The target, a putative nucleotidyltransferase from Cyanophyceae: MIQSISSAQLASYRAHGQKREQERREYQLLRQQKGWFVARQSAQILKQEFRAKRVKLFGSMLYLKRIHRESDLDIAVEGLIDCQYFQAVTRLLDLSDLSVDLVQVEHINTKLLTIINQEGVDL

The starting design, an 85-residue minibinder: SRRKVEALERLMERMVEILRQPYEPEEEDIDFDAIEEALERIVARLEEEGDPELVARGKAIQERMRELRRLFEELQAERRRRARR

Predicted structure:
Amino acid sequence: MIQSISSAQLASYRAHGQKREQERREYQLLRQQKGWFVARQSAQILKQEFRAKRVKLFGSMLYLKRIHRESDLDIAVEGLIDCQYFQAVTRLLDLSDLSVDLVQVEHINTKLLTIINQEGVDL
Amino acid sequence: SRRKVEALERLMERMVEILRQPYEPEEEDIDFDAIEEALERIVARLEEEGDPELVARGKAIQERMRELRRLFEELQAERRRRARR
Repeated sequence: MIQSISSAQLASYRAHGQKREQERREYQLLRQQKGWFVARQSAQILKQEFRAKRVKLFGSMLYLKRIHRESDLDIAVEGLIDCQYFQAVTRLLDLSDLSVDLVQVEHINTKLLTIINQEGVDL
Repeated sequence: SRRKVEALERLMERMVEILRQPYEPEEEDIDFDAIEEALERIVARLEEEGDPELVARGKAIQERMRELRRLFEELQAERRRRARR
């Protein structure tokens, strides 16, 4: 049986929905700002401590509406020596509470490389 | 947290593969002290969070890293012996 909803109840539902949407948007914005801040710190570390040539941010952090509580920081790096990869990742994981997915552009497939080159943002 | 532990577990597998390559990295290329210090800080935060499964997995990662360090040092020592006349 479908319940009848009064105008007052509809207005209350709309107000609660608008508040939840605003709260979600605010969370997404704050997480994106944190993600960009940590990404820039990560790129500085990769270039200065690990002599990386280029660092890009890609993935969900670039797109406000894709961001959720489990969004990782996706970073692409060029010029990181393979034997230093573990040290680089542990250094970045130690940097903040965000989980970091670090990919070396030298070792990824062509499809992912194309996405990073087309959509990634230089840090 | 759990995602960081999973990331570190994947890294251990890749580190083994990197050390098995015929390319012989220089001793300066891997700062095991820095790695172990970072892992110690990460495990300390896991202990503060109080998830005993994650703490156990983090400590297993530390032990595996120490084992890999020993293996790397043995490979470097063997390389130095073969380089002598």

The site lay along a target helix running from Cys83 to Asp94, with a hydrophobic face formed by Tyr85, Phe86, Val89 and Leu93. The binder's first and third helices covered this face, and its arginines formed salt bridges with target Asp72 and Asp94. Every structure and outcome here was computed, with nothing measured in a laboratory. Each candidate was made by editing the parent sequence, meaning the best binder up to that point.

The first candidate carried Arg14Leu, in the first helix, where the arginine had rested against target Tyr85 and hydrogen-bonded to target Gln104. It was predicted to bind more weakly and was set aside. Leucine kept the packing but could not form the hydrogen bond, a likely cause of the decline.

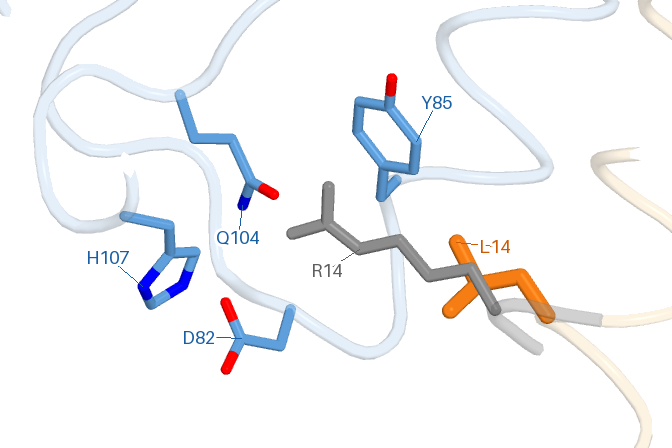
Arg14Leu beside target Tyr85 and Gln104, with the old side chain gray, the new one orange and target residues blue. The close-ups each come from a single predicted structure, whose polar contacts are dashed; the discussion ignores those that don't recur across predictions.

Asp29Glu, in the second helix, came with Arg84Gly, in the binder's tail. The aspartate had only grazed target Cys83, Gln84 and Gln87, and the arginine had no lasting contact. Predicted to bind more tightly, this candidate became the parent sequence. Neither new residue touched the target consistently, so the contacts left the gain unexplained.

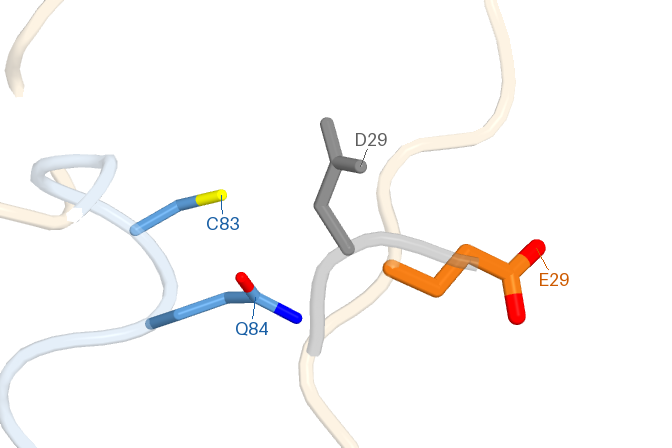
Asp29Glu near target Cys83 and Gln84.

Glu27Tyr replaced a second-helix residue that had no stable partner on the target. The candidate was predicted to bind more tightly, and the edit was kept. The tyrosine settled against target Cys83, while binder Ile30 gained contact with target Phe86, suggesting that more nonpolar surface was buried at this end of the site.

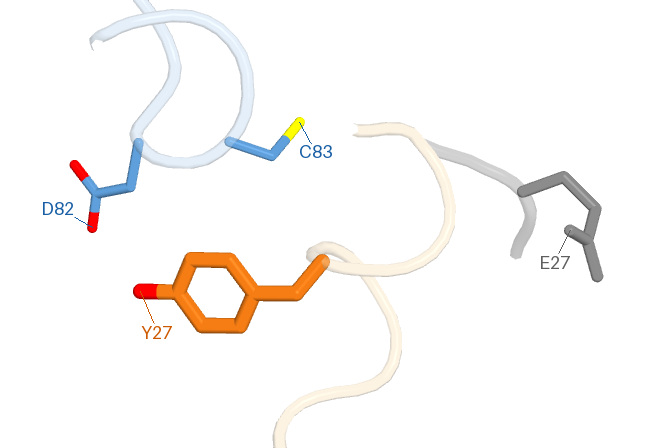
Glu27Tyr near target Asp82 and Cys83, with the old binder superimposed on the new pose.

Next came Ile35Ala, in the third helix, with Arg69Tyr, in the fourth. The isoleucine had lain against target Phe86 and Gln87, while the arginine had been outside the interface. This candidate was predicted to bind much more weakly and was dropped. The tyrosine found no partner, and the alanine touched target Phe86 and Thr90. Around that phenylalanine, binder Arg14, Ile18 and Ile30 gave way to Met12, Phe32 and Met65, perhaps because the smaller side chain let the helices shift.

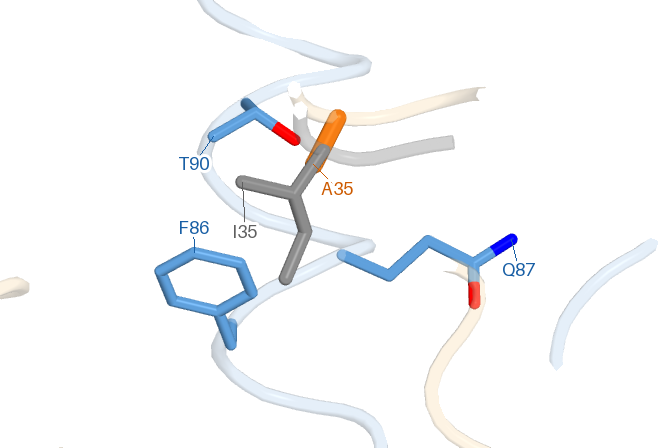
Ile35Ala beside target Phe86, Gln87 and Thr90.

Met15Leu and Ile18Val altered two first-helix residues that had both touched target Phe86. Together they were predicted to bind more tightly, and both entered the parent sequence. Each still met the ring, and binder Glu29 now contacted target Ile81, hydrogen-bonded to target Gln84 and made a backbone hydrogen bond to target Gln87. The more compact pair may have let the binder sit closer, though neither edit was tested alone.

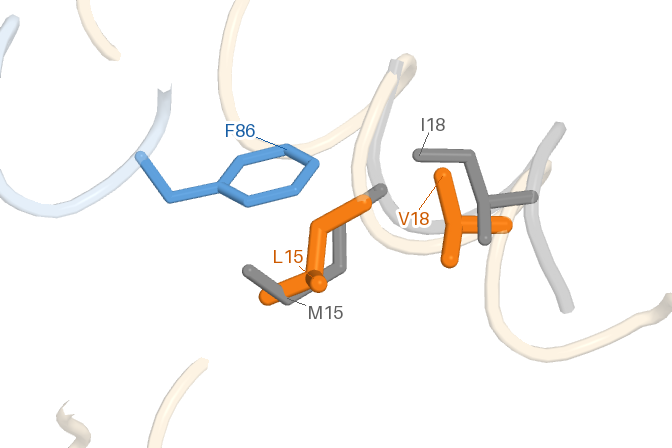
Met15Leu and Ile18Val around target Phe86.

Arg14Asp was paired with the third-helix edit Ala38Lys. The arginine had engaged target Tyr85, Phe86 and Gln104, and the alanine had sat against target Thr90 and Asp94. Predicted binding was much weaker, so the parent sequence stood. Lysine kept the alanine's contacts and added target Arg91, whereas aspartate scarcely reached the aromatic rings. Either the missing arginine contacts or the meeting of two positive side chains could have been responsible.

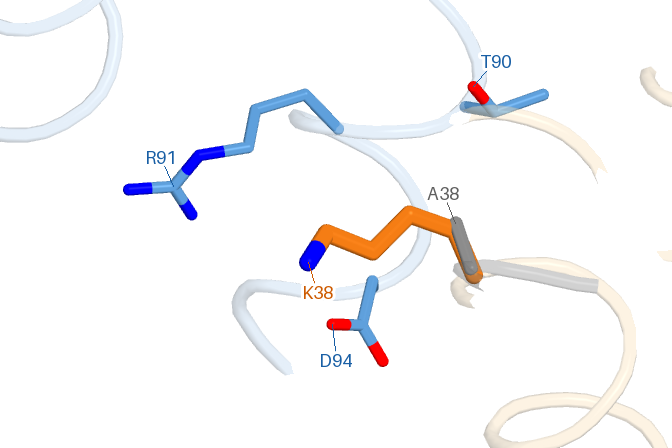
Ala38Lys beside target Thr90, Arg91 and Asp94.

Further along the third helix, Arg41Leu and Ile42Met replaced an arginine salt-bridged to target Asp94 and an isoleucine nestled against target Leu93 and Asp94. The candidate, predicted to bind much more weakly, was discarded. Neither new side chain held on to the target, suggesting that this end of the site depended on the charge pair, the branched side chain's fit, or both.

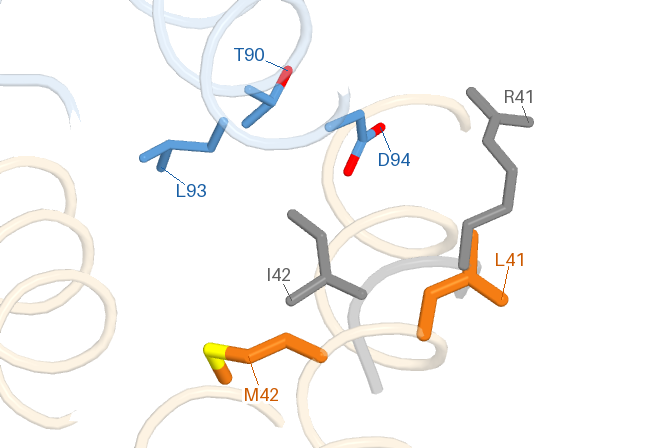
Arg41Leu and Ile42Met near target Thr90, Leu93 and Asp94.

Another candidate combined Arg14Ala, at the contact with target Tyr85, Phe86 and Gln104, and Ile42Arg, at the contact with target Leu93 and Asp94. It was predicted to bind far more weakly and was not kept. The binder could not be placed reliably, so its new contacts were unknown. Removing a long side chain and putting a charge beside a leucine were both plausible costs.

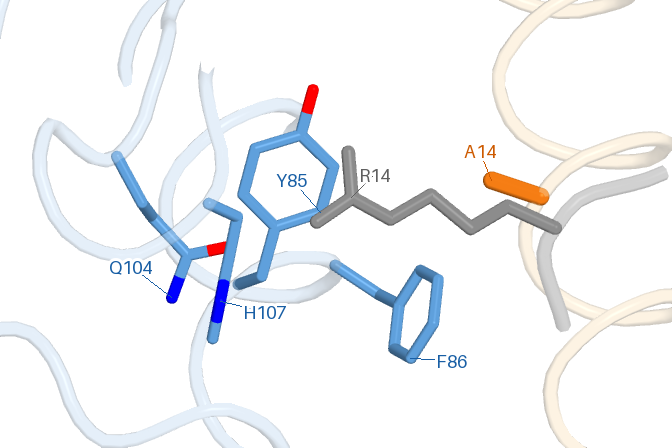
Arg14Ala with target Tyr85, Phe86 and Gln104.

Ile35Leu changed only the branching of the side chain facing target Phe86 and Gln87. This candidate was predicted to bind more weakly, and isoleucine stayed. Leucine kept both contacts and added target Thr90, but binder Asp31 lost its hold on target Gln87, as did binder Glu29 on target Ile81. Shape at this position apparently helped to seat the neighboring loop.

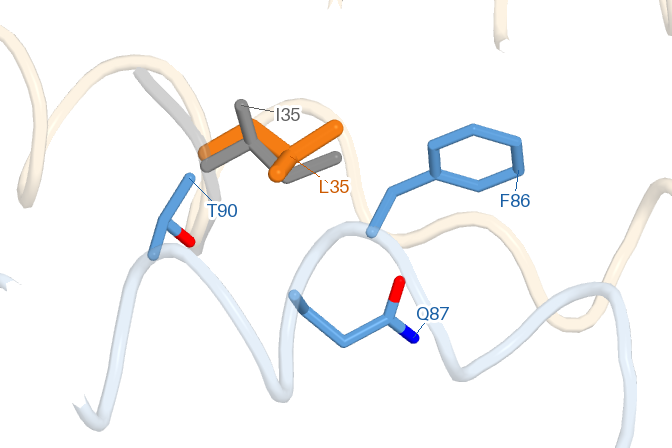
Ile35Leu beside target Phe86, Gln87 and Thr90.

Tyr27Phe and Glu29Thr followed. The tyrosine had touched target Cys83, and the glutamate target Ile81, Gln84 and Gln87. Predicted binding was about the same, leaving the parent sequence in place. Phenylalanine preserved the tyrosine's contact, while threonine kept only the backbone hydrogen bond to target Gln87. Binder Glu26 picked up target Ile81 and Asp82, which may have compensated.

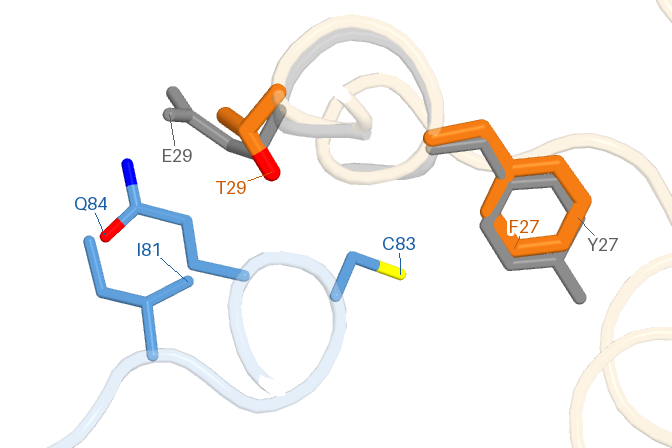
Tyr27Phe and Glu29Thr near target Ile81, Cys83 and Gln84.

Glu26Lys and Tyr27Leu both lay near target Cys83, which the glutamate had brushed and the tyrosine had pressed against. The candidate was predicted to bind about as tightly as the parent sequence and was not adopted. Both new residues only skimmed the cysteine, so the aromatic ring seemed dispensable in this setting.

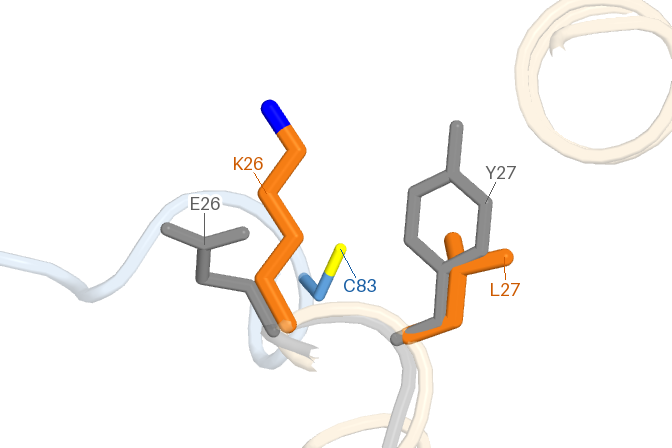
Glu26Lys and Tyr27Leu near target Cys83.

Glu29Asp came with the loop edit Asp31Thr. The glutamate had reached target Ile81, Gln84 and Gln87, and binder Asp31 had leaned on that last glutamine and bonded to it through the backbone. The pair was predicted to bind more weakly and was dropped. The new aspartate touched only target Cys83, while threonine contacted and hydrogen-bonded to target Gln87. Both earlier backbone bonds were gone, which may have loosened the loop.

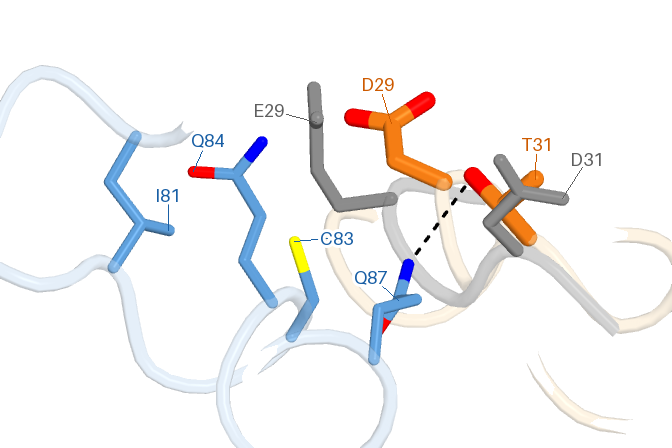
Glu29Asp and Asp31Thr near target Ile81, Cys83, Gln84 and Gln87.

Glu26Val and Ile42Thr changed, respectively, a glancing contact with target Cys83 and a firm one with target Leu93 and Asp94. Much weaker binding was predicted, and neither edit was retained. Valine now rested on the cysteine, but threonine made no lasting contact, possibly being too small and polar to cover the leucine. Binder Glu29 and Asp31 also lost hydrogen bonds.

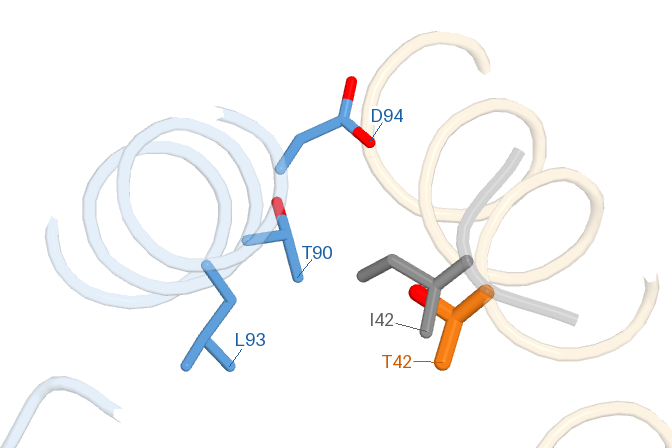
Ile42Thr near target Thr90, Leu93 and Asp94.

Tyr27Leu was then tried with Glu29Arg, replacing the ring on target Cys83 and the acid beside target Ile81, Gln84 and Gln87. Predicted binding was essentially unchanged, and the parent sequence stood. Leucine hardly reached the cysteine, and arginine kept just the backbone bond to target Gln87. As with threonine at position 29, that bond seemed to matter more than side-chain charge.

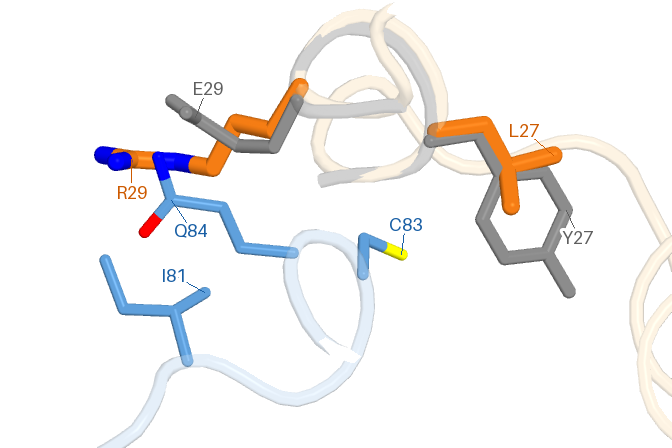
Tyr27Leu and Glu29Arg near target Ile81, Cys83 and Gln84.

Back in the first helix, Leu11Ile accompanied Arg14Phe. The leucine had sat among target Tyr85, Phe86 and Val89, and the arginine had spanned target Tyr85, Phe86 and Gln104. This candidate was predicted to bind more weakly and was set aside. Isoleucine kept the leucine's partners, while phenylalanine met target Asp82 and Tyr85. The lost hydrogen bond to target Gln104 was again a possible cause, although packing around target Phe86 also shifted.

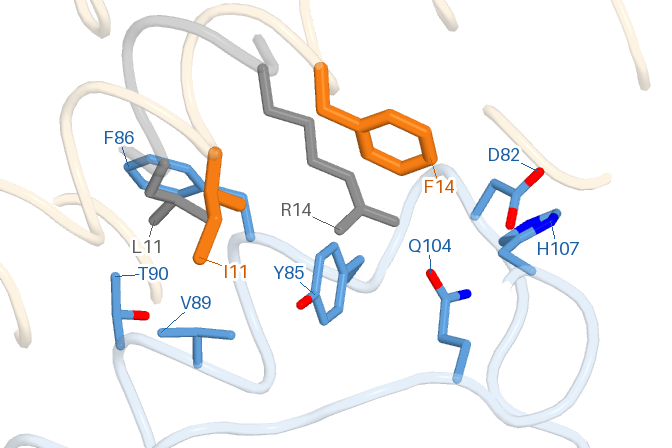
Leu11Ile and Arg14Phe among target Asp82, Tyr85, Phe86, Val89 and Gln104.

Arg3His, near the start of the first helix, was combined with Ala38Ser. The arginine had formed a salt bridge with target Asp72 and hydrogen bonds with target Glu70 and Ser99, and the alanine had touched target Thr90 and Asp94. The candidate was predicted to bind about equally well and was not carried forward. Histidine hydrogen-bonded to the arginine's partners, perhaps making up for the salt bridge, and serine retained only target Thr90.

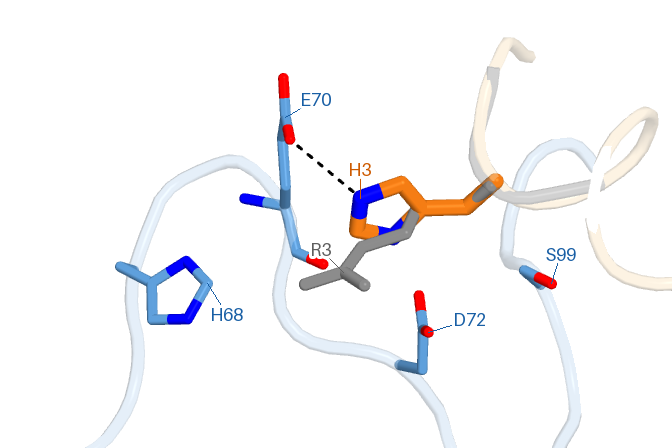
Arg3His beside target Glu70, Asp72 and Ser99.

Ile30Thr and Ile42Tyr replaced a loop residue lying on target Cys83 and Phe86 and a helix residue lying on target Leu93 and Asp94. Predicted to bind far more weakly, the candidate was discarded. No dependable pose emerged, so added polarity in the loop and excess bulk at position 42 remained only possible explanations.

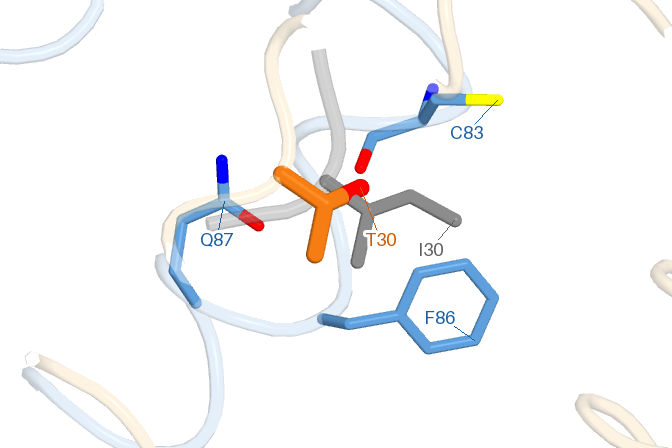
Ile30Thr near target Cys83, Phe86 and Gln87, with the candidate superimposed on the parent sequence's pose.

Ala7Tyr, in the first helix, was joined by Ile35Tyr. The alanine had touched target Leu93, and the isoleucine target Phe86 and Gln87. This candidate was predicted to bind much more weakly and was dropped. Its placement was too uncertain to reveal contacts, but either large ring might have crowded the interface.

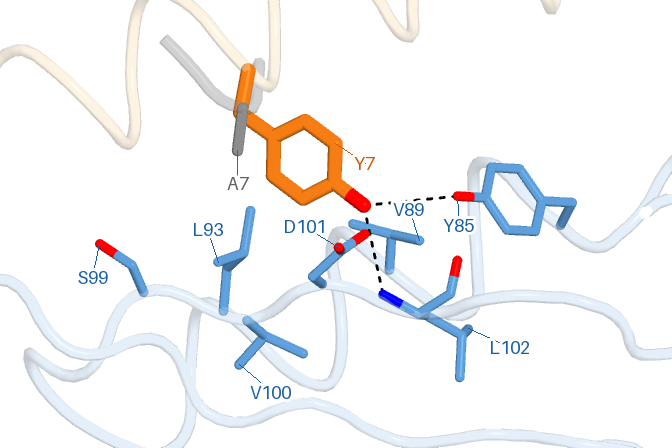
Ala7Tyr near target Val89, Leu93 and Ser99.

The best design overall carried Met15Leu, Ile18Val, Glu27Tyr, Asp29Glu and Arg84Gly, and was predicted to bind much more tightly than the starting design.

Its sequence: SRRKVEALERLMERLVEVLRQPYEPEYEEIDFDAIEEALERIVARLEEEGDPELVARGKAIQERMRELRRLFEELQAERRRRAGR

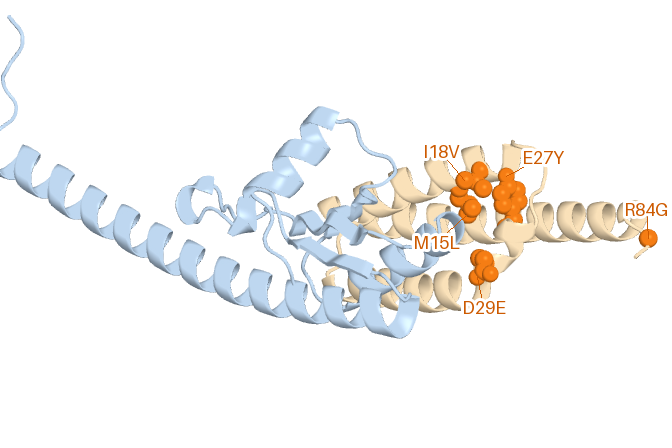
The final complex, with the target pale blue, the binder pale orange and side chains that differ from the start as orange spheres.

For this target, the predictions favored compact hydrophobic side chains over the exposed helix. Binder Leu11, Leu15, Val18, Ile30 and Ile35 surrounded target Phe86, while binder Ala7, Leu8 and Ile42 covered target Leu93. Polar contacts bordered this core, with binder Arg14 reaching target Gln104, binder Arg41 pairing with target Asp94, and binder positions 29 and 31 making backbone bonds to target Gln87. Tyrosine helped at binder position 27 when introduced, though later candidates tolerated phenylalanine or leucine there, as well as threonine or arginine at 29 and histidine at 3.

The predictions disfavored replacing binder Arg14 or Ile35, where even single edits were costly. Every candidate that replaced binder Ile42 was predicted to bind much more weakly, although each also carried a second edit. Paired edits likewise argued for avoiding aspartate at binder position 29, bulk at 7 or 38, and the loss of the salt bridge at 41.